Designing a minibinder against SdhE

One lysine on the target shows both sides of its character at this site: its long carbon stem rests against an aromatic ring of the binder, while its charged tip pairs with an aspartate. It belongs to the FAD assembly factor SdhE from Candidatus Pelagibacteraceae. However plausible they seem, all structures and binding effects described here are computed, not measured.

The target sequence is: MNNTDFIKKLIFRSSHRGTKEMDLVLGGYFKKNYNTLSDKELVEFEKLLDFSDKILTDYFVMNKTNANVNGFEIVKKIKNYLEGQ

The starting minibinder, 93 residues long, is: DEEEEEEELDSYKFRTRLLFRGWRILRRYEKVRAKYGNEKIDELFDEMQSVFEEARRYSEVDDPEKRDLEIVKLMIRFYRLKDKIDEIVEELQ

A model of the two together, with the target as the first chain:
Amino acid sequence: MNNTDFIKKLIFRSSHRGTKEMDLVLGGYFKKNYNTLSDKELVEFEKLLDFSDKILTDYFVMNKTNANVNGFEIVKKIKNYLEGQ
Amino acid sequence: DEEEEEEELDSYKFRTRLLFRGWRILRRYEKVRAKYGNEKIDELFDEMQSVFEEARRYSEVDDPEKRDLEIVKLMIRFYRLKDKIDEIVEELQ
Repeated sequence: MNNTDFIKKLIFRSSHRGTKEMDLVLGGYFKKNYNTLSDKELVEFEKLLDFSDKILTDYFVMNKTNANVNGFEIVKKIKNYLEGQ
Repeated sequence: DEEEEEEELDSYKFRTRLLFRGWRILRRYEKVRAKYGNEKIDELFDEMQSVFEEARRYSEVDDPEKRDLEIVKLMIRFYRLKDKIDEIVEELQ
């Protein structure tokens, strides 16, 4: 899969979630920042998208701990996006 | 067009749901504030209320992309303030 097709797939997956919150958090972040991500971070983002909306909403919006989610380095960048203006 | 109208209805339902949940939390934590009578809890609750009111004001802004993201950001701050109150309550028990 070439890099352009991979990015398009991730944009689609992150922007077509089951809740508006996750579209805004995951899709909003990725559309704006994908050009700044390393190959490792892109793979991490792909794996992050495999978590359910319930788990990710609890983690990013409700501030609940989750060791499996917290283990991804890209999670820090997404949190910074959510704290910035 | 039908697609834009459907997206705006989804956004309206999202905002209504999110703000209603926030309002219920505020009512619950007003009782927490009254029960413990703690200056730090009072400060955090006042900030929670201020953040929630800001999120409510954004709900009326006619800029869908900016509006919805800012509401999510404000509610994340709201939940963090709630968690800080919970921490103090746990310490008082």

That lysine is the target's K20, and its partners are the binder's F14, in helix 1, and D68, in helix 3. Helix 3 also runs past the target's V61, M62, Y81 and L82. Each step makes one or more replacements in the incumbent, the best binder so far.

What happens with I76→W, in the middle of helix 3? Predicted affinity falls sharply, and the incumbent stays. The isoleucine nestles against the target's V61 and L82, whereas the tryptophan variant cannot be placed reliably on the target. Both side chains are hydrophobic, so the likely trouble is the bulk of the indole.

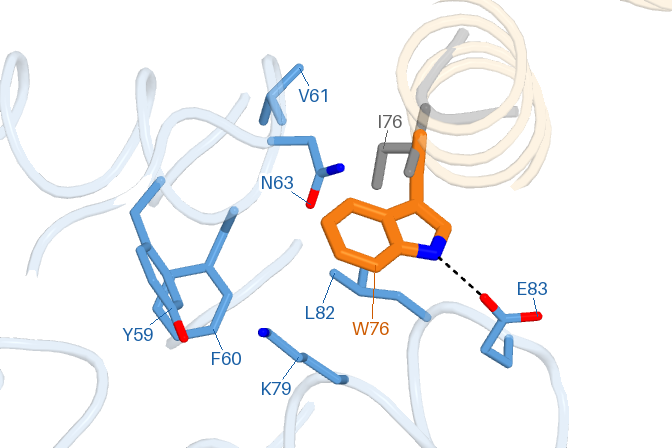
I76→W is shown with the old side chain in gray, the new one in orange and target residues, including V61 and L82, in blue. Dashes in these pictures mark polar contacts in a single prediction; a bond that most other predictions lack is treated as absent in the text.

How does the binder take K73→D/D83→I, both in helix 3? The modelled interface deteriorates badly, and the pair is dropped. K73 lies against the target's L82 and hydrogen-bonds to its G84 backbone, while D83 only grazes the target's M62 and N63. The variant has no dependable binding arrangement. Aspartate lacks lysine's reach and hydrogen-bond donor, which may matter, but either replacement could be responsible.

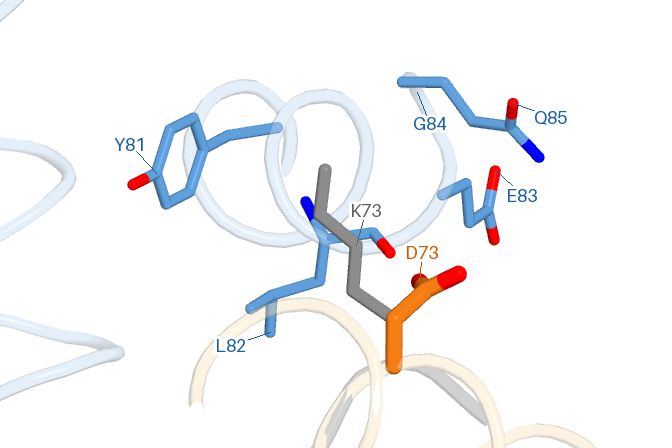
K73→D is laid onto the earlier design's pose, near the target's Y81, L82 and G84.

What about V72→K, in the same helix? It is predicted to weaken binding greatly, so valine stays. The valine only brushes the target's E21, L24 and V25, yet with lysine no convincing complex forms. A lightly touching residue can still occupy a confined space, and this one probably cannot house a long, charged side chain.

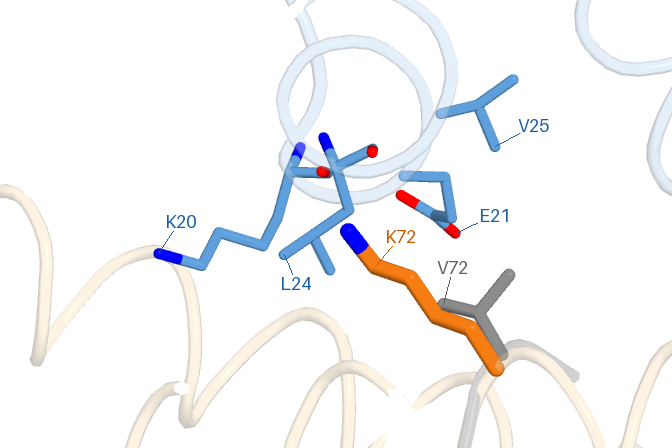
V72→K is overlaid on the earlier pose beside the target's E21, L24 and V25.

Where do F14→V/Y79→F, in helices 1 and 3, lead? To a steep fall in predicted affinity, and neither is kept. F14 spans the target's K20, E21 and L24, but the smaller valine loses L24. Position 79 still meets the target's V61 and M62, and the binder's E7 gains a salt bridge to the target's K20. Lost hydrophobic coverage at 14 is the likelier cause, though the pair cannot establish that.

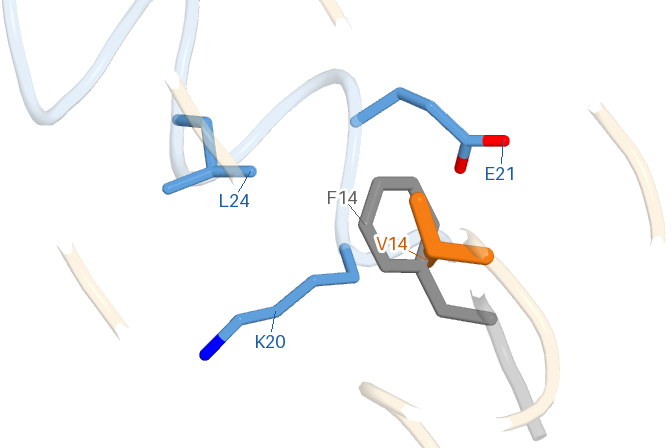
F14→V appears with the target's K20, E21 and L24.

Does D83→S, toward the end of helix 3, make a difference? It is predicted to strengthen binding, and this variant becomes the incumbent. Where aspartate hardly reaches the target's M62 and N63, serine hydrogen-bonds to N63. A small neutral hydroxyl seems to suit that amide, and it costs less than a carboxylate to draw partly out of water.

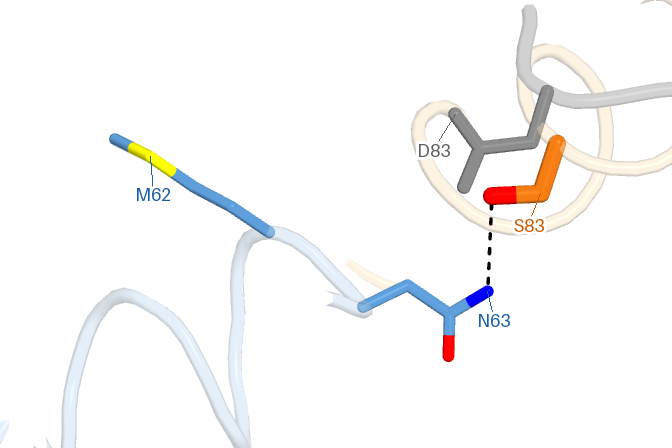
D83→S is seen beside the target's M62 and N63.

What if the two aromatic positions trade side chains, with F14→Y/Y79→F? Predicted affinity falls, and the incumbent stands. Y14 still covers the target's K20, E21 and L24, F79 keeps the target's V61 and M62, and the binder's V72 even settles against L24. These contacts do not explain the loss. One possibility is that the added hydroxyl at 14 is awkward to accommodate.

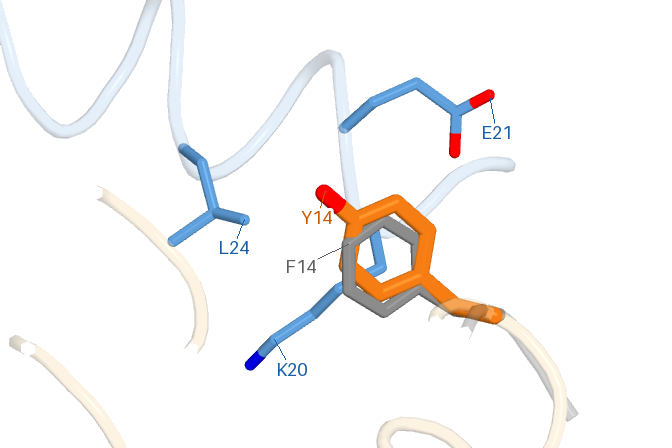
F14→Y is drawn against the target's K20, E21 and L24.

How does helix 3 fare with I76→D/S83→E? The modelled interface deteriorates severely, and both replacements are discarded. Position 76 gives up the target's V61 and L82, position 83 loses its hydrogen bond to the target's N63, and the binder sits differently, with neither acid finding a lasting partner. A carboxylate is plausibly a poor match for that hydrophobic patch, although the glutamate may share the blame.

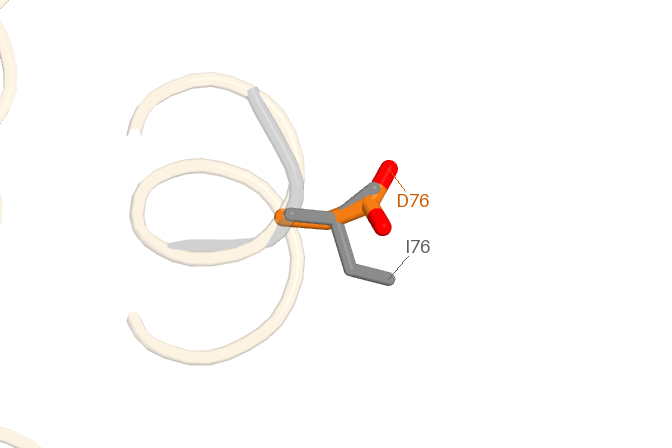
I76→D is shown with the old binder laid onto the new pose and no target residue near enough to draw.

And E70→K/I76→V, again in helix 3? Predicted affinity rises, and both pass into the incumbent. E70 only skims the target's Q85, and K70 has no regular partner. V76 keeps the target's V61 and L82 with one carbon fewer. Nearby, the binder's V72 takes over from D68 in packing against the target's L24, and K73 gains a hydrogen bond to the target's Q85 backbone. The smaller valine may let the helix settle better, but the charge reversal could also contribute.

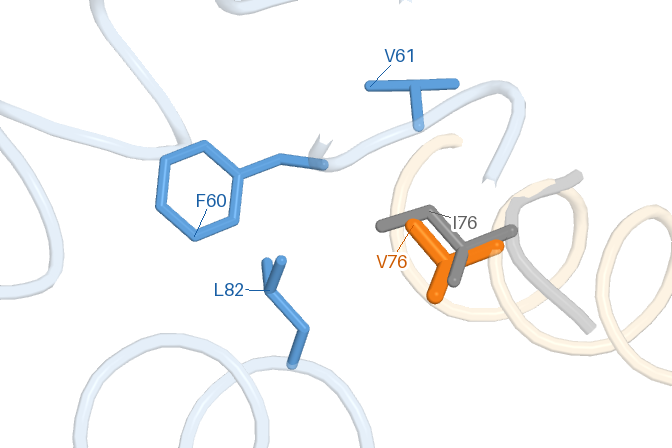
I76→V is pictured with the target's F60, V61 and L82.

What comes of D10→R/R67→V, in helices 1 and 3? The modelled interface improves, and the pair is carried forward. D10 makes no sustained contact, but R10 lies along the target's K20, forms a salt bridge with its D23 and hydrogen-bonds to the backbone of its loop residues R17 and T19. Arginine suits such a spot, since its guanidinium can serve an acid and backbone carbonyls together. The binder's E7 also pairs with K20, and its R80 gains hydrogen bonds to the target's N63 and F60 backbone. Position 67 stays out of contact, so R10 is the likelier source of the gain, though it is not tested alone.

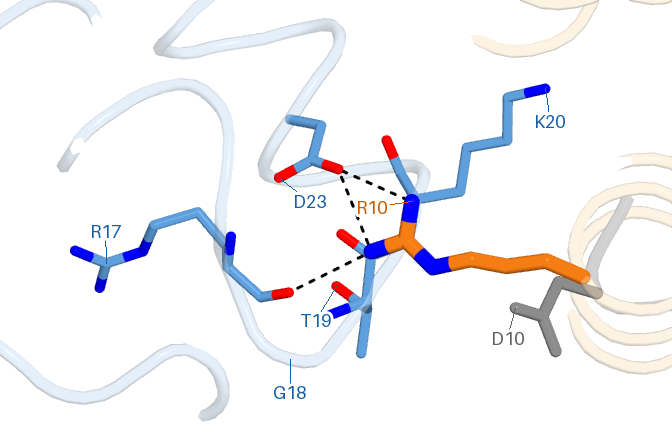
D10→R is shown among the target's R17, G18, T19, K20 and D23.

What follows from R17→Y/K73→L, which removes a positive charge from each of those helices? The pair is predicted to weaken binding and is set aside. The binder's R17 has a salt bridge with the target's E21, whereas tyrosine leans on the target's M62. K73 now hydrogen-bonds to the target's backbone at Y81 and G84; leucine keeps the target's L82 and adds Q85, but cannot make those bonds. The binder's V76 also loses L82, and its R21 nears the like-charged K64 of the target. The new packing apparently does not repay these costs.

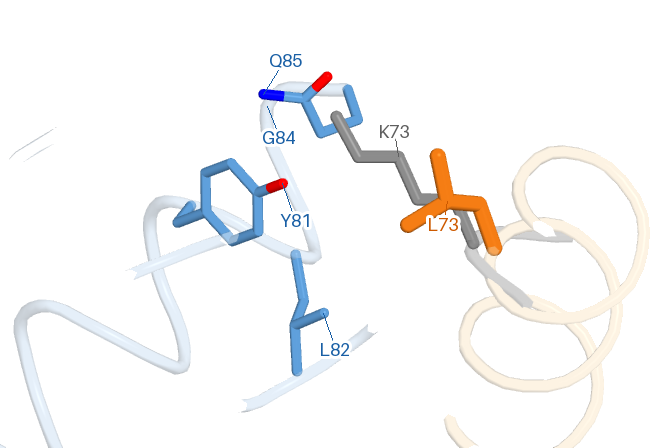
K73→L appears beside the target's Y81, L82, G84 and Q85.

How do V72→L/Y79→F, in helix 3, compare? Predicted affinity is about level, so the incumbent remains. Leucine keeps the target's L24 and exchanges its E21 for V61, while the ring at 79 holds the same partners. The binder's R80 swaps hydrogen bonds to the target's F60 and N63 for one to its K79 backbone and packing on its E83, and the binder's R21 again approaches the target's K64. These shifts may be minor or may cancel.

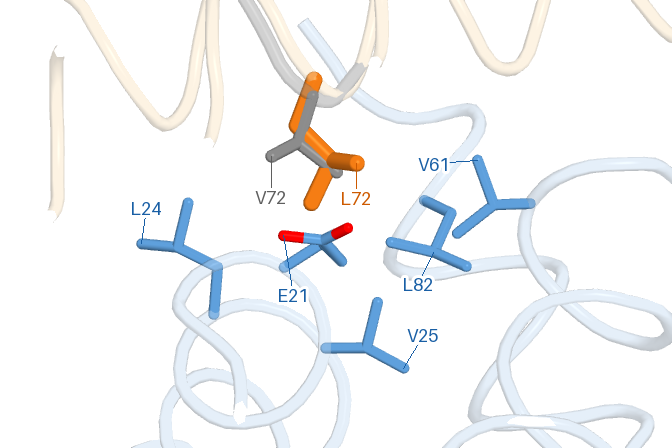
V72→L is drawn with the target's E21, L24 and V61.

What of V51→T/V72→L, which brings in helix 2? The modelled interface is much as before, and neither is adopted. Position 51 has no persistent contact with the target as valine or threonine. L72 again trades the target's E21 for V61 while holding L24, seemingly an even exchange.

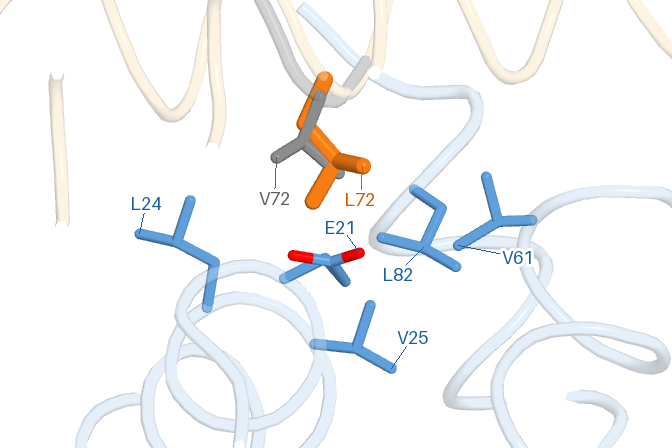
V72→L is viewed among the target's E21, L24, V25, V61 and L82.

What do L69→R/V72→A do, a turn apart on helix 3? Predicted affinity falls a long way, and the pair is rejected. L69 rests on the target's L24 and Y81, and V72 on its E21 and L24; the variant finds no trustworthy placement. Adding a charge and trimming its neighbor probably spoils the hydrophobic cover over L24, though the two effects cannot be separated.

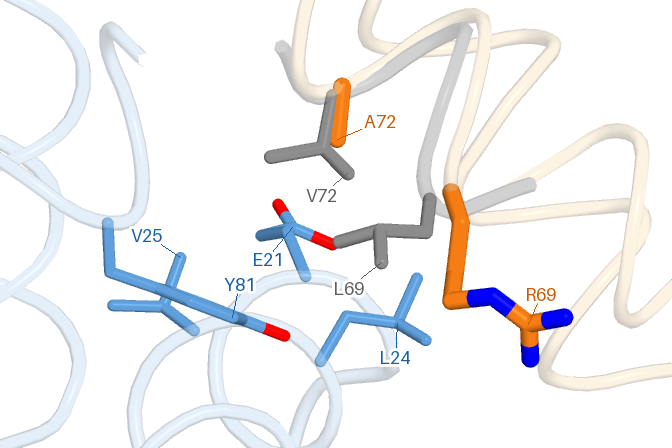
L69→R/V72→A is laid onto the earlier pose, with the target's E21, L24, V25 and Y81.

Does R21→L, in the binder's helix 1, shift the balance? Predicted binding hardly moves, and arginine is retained. It lies against the target's M62, which leucine scarcely reaches, so this contact appears to contribute little overall.

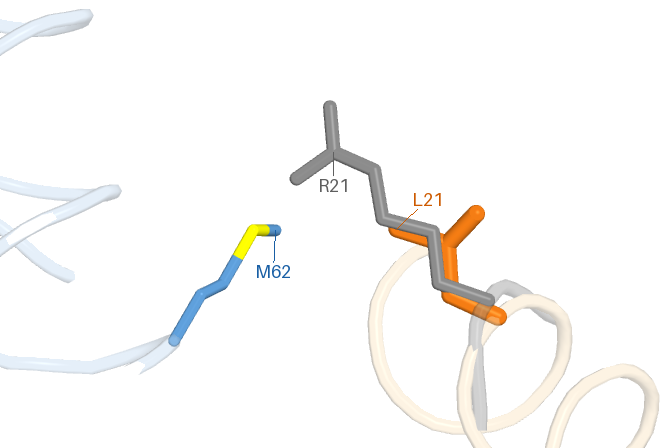
R21→L is shown next to the target's M62.

What does Y79→F do by itself in helix 3? It leaves predicted affinity essentially unchanged, and tyrosine stays. Either ring packs against the target's V61 and M62, so the hydroxyl looks dispensable. This points to position 14 as the cause of the earlier losses with F14→V/Y79→F and F14→Y/Y79→F, although those arose in earlier incumbents.

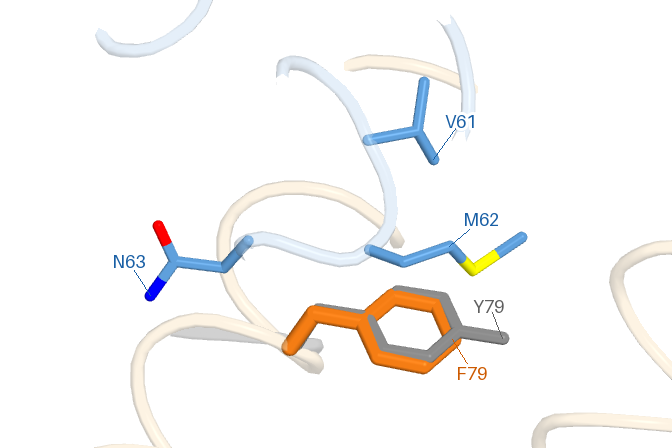
Y79→F is pictured beside the target's V61, M62 and N63.

How about M75→V, one turn back along that helix? The modelled interface holds about steady, and the incumbent is unchanged. Methionine and valine both merely graze the target's V61. The binder's R21 loses its packing on the target's M62, another hint that this contact matters little.

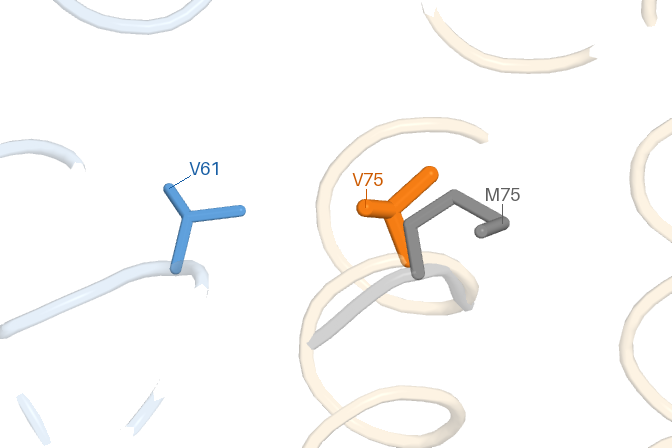
M75→V appears with the target's V61.

What is the effect of F14→E/R17→K, in helix 1? Together they are predicted to weaken binding drastically, and neither is kept. Glutamate touches the target's T19 and K20 but abandons its E21 and L24, and lysine fails to maintain arginine's salt bridge to E21. The binder's R10, D68 and V72 also lose contacts with the target's T19, K20 and E21, respectively. An acid is probably unwelcome near the target's E21, and keeping a positive charge at 17 is not enough in its company.

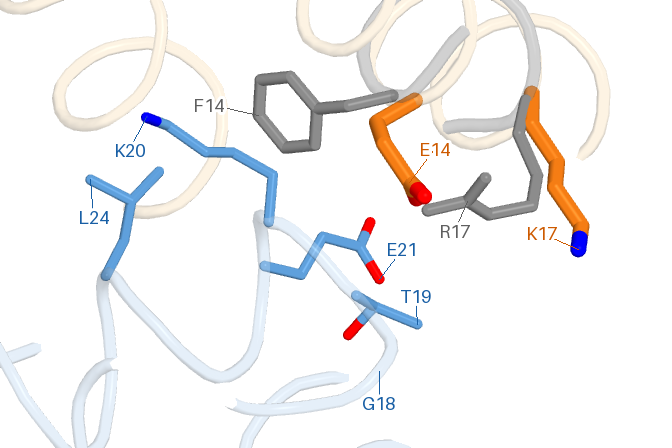
F14→E/R17→K is drawn with the target's T19, K20, E21 and L24.

What does V72→L do alone in helix 3? Predicted affinity stays about the same, and valine remains. Leucine once more holds the target's L24 and reaches its V61 in place of E21. The position seems to accept either aliphatic side chain.

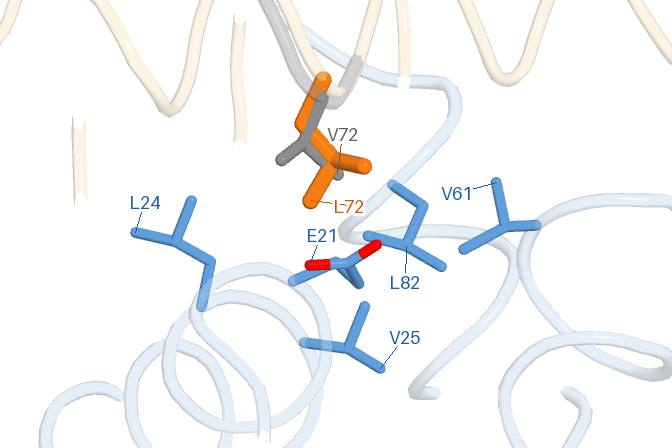
V72→L is seen near the target's E21, L24, V25 and V61.

The best design overall is therefore the incumbent carrying D10→R/R67→V/E70→K/I76→V/D83→S. Its interface is modelled with confidence, and it is predicted to bind far better than the starting design.

Its sequence is: DEEEEEEELRSYKFRTRLLFRGWRILRRYEKVRAKYGNEKIDELFDEMQSVFEEARRYSEVDDPEKVDLKIVKLMVRFYRLKSKIDEIVEELQ

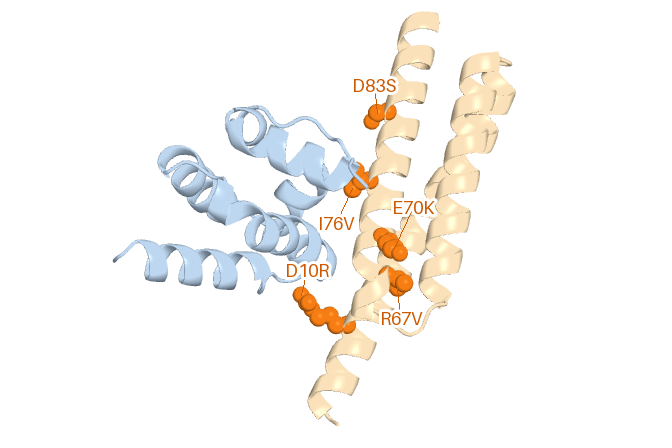
The whole final complex shows the target in pale blue, the binder in pale orange and the side chains that differ from the start as orange spheres.

So what does SdhE want from a binder? The predictions favor a hydrophobic center of well-judged size: phenylalanine at 14, leucine at 69 and valine or leucine at 72 around the target's L24; a compact branched residue at 76 against its V61 and L82; and tyrosine or phenylalanine at 79 over its V61 and M62.

Around that center they favor matched polar partners. The binder's E7 and D68 pair with the target's K20, while arginines at 10 and 17 meet the target's D23 and E21. The binder's R10, K73 and R80 hydrogen-bond to the target's backbone, and a small serine at 83 engages the target's N63. Binder positions 21, 51 and 75 look tolerant of the replacements tried. The predictions argue against great bulk at 76 and lysine at 72 and, less certainly because the evidence comes from pairs, against charges at 14, 69 or 76, a smaller or hydroxylated residue at 14, and trading the polar bonds at 17 and 73 for packing alone.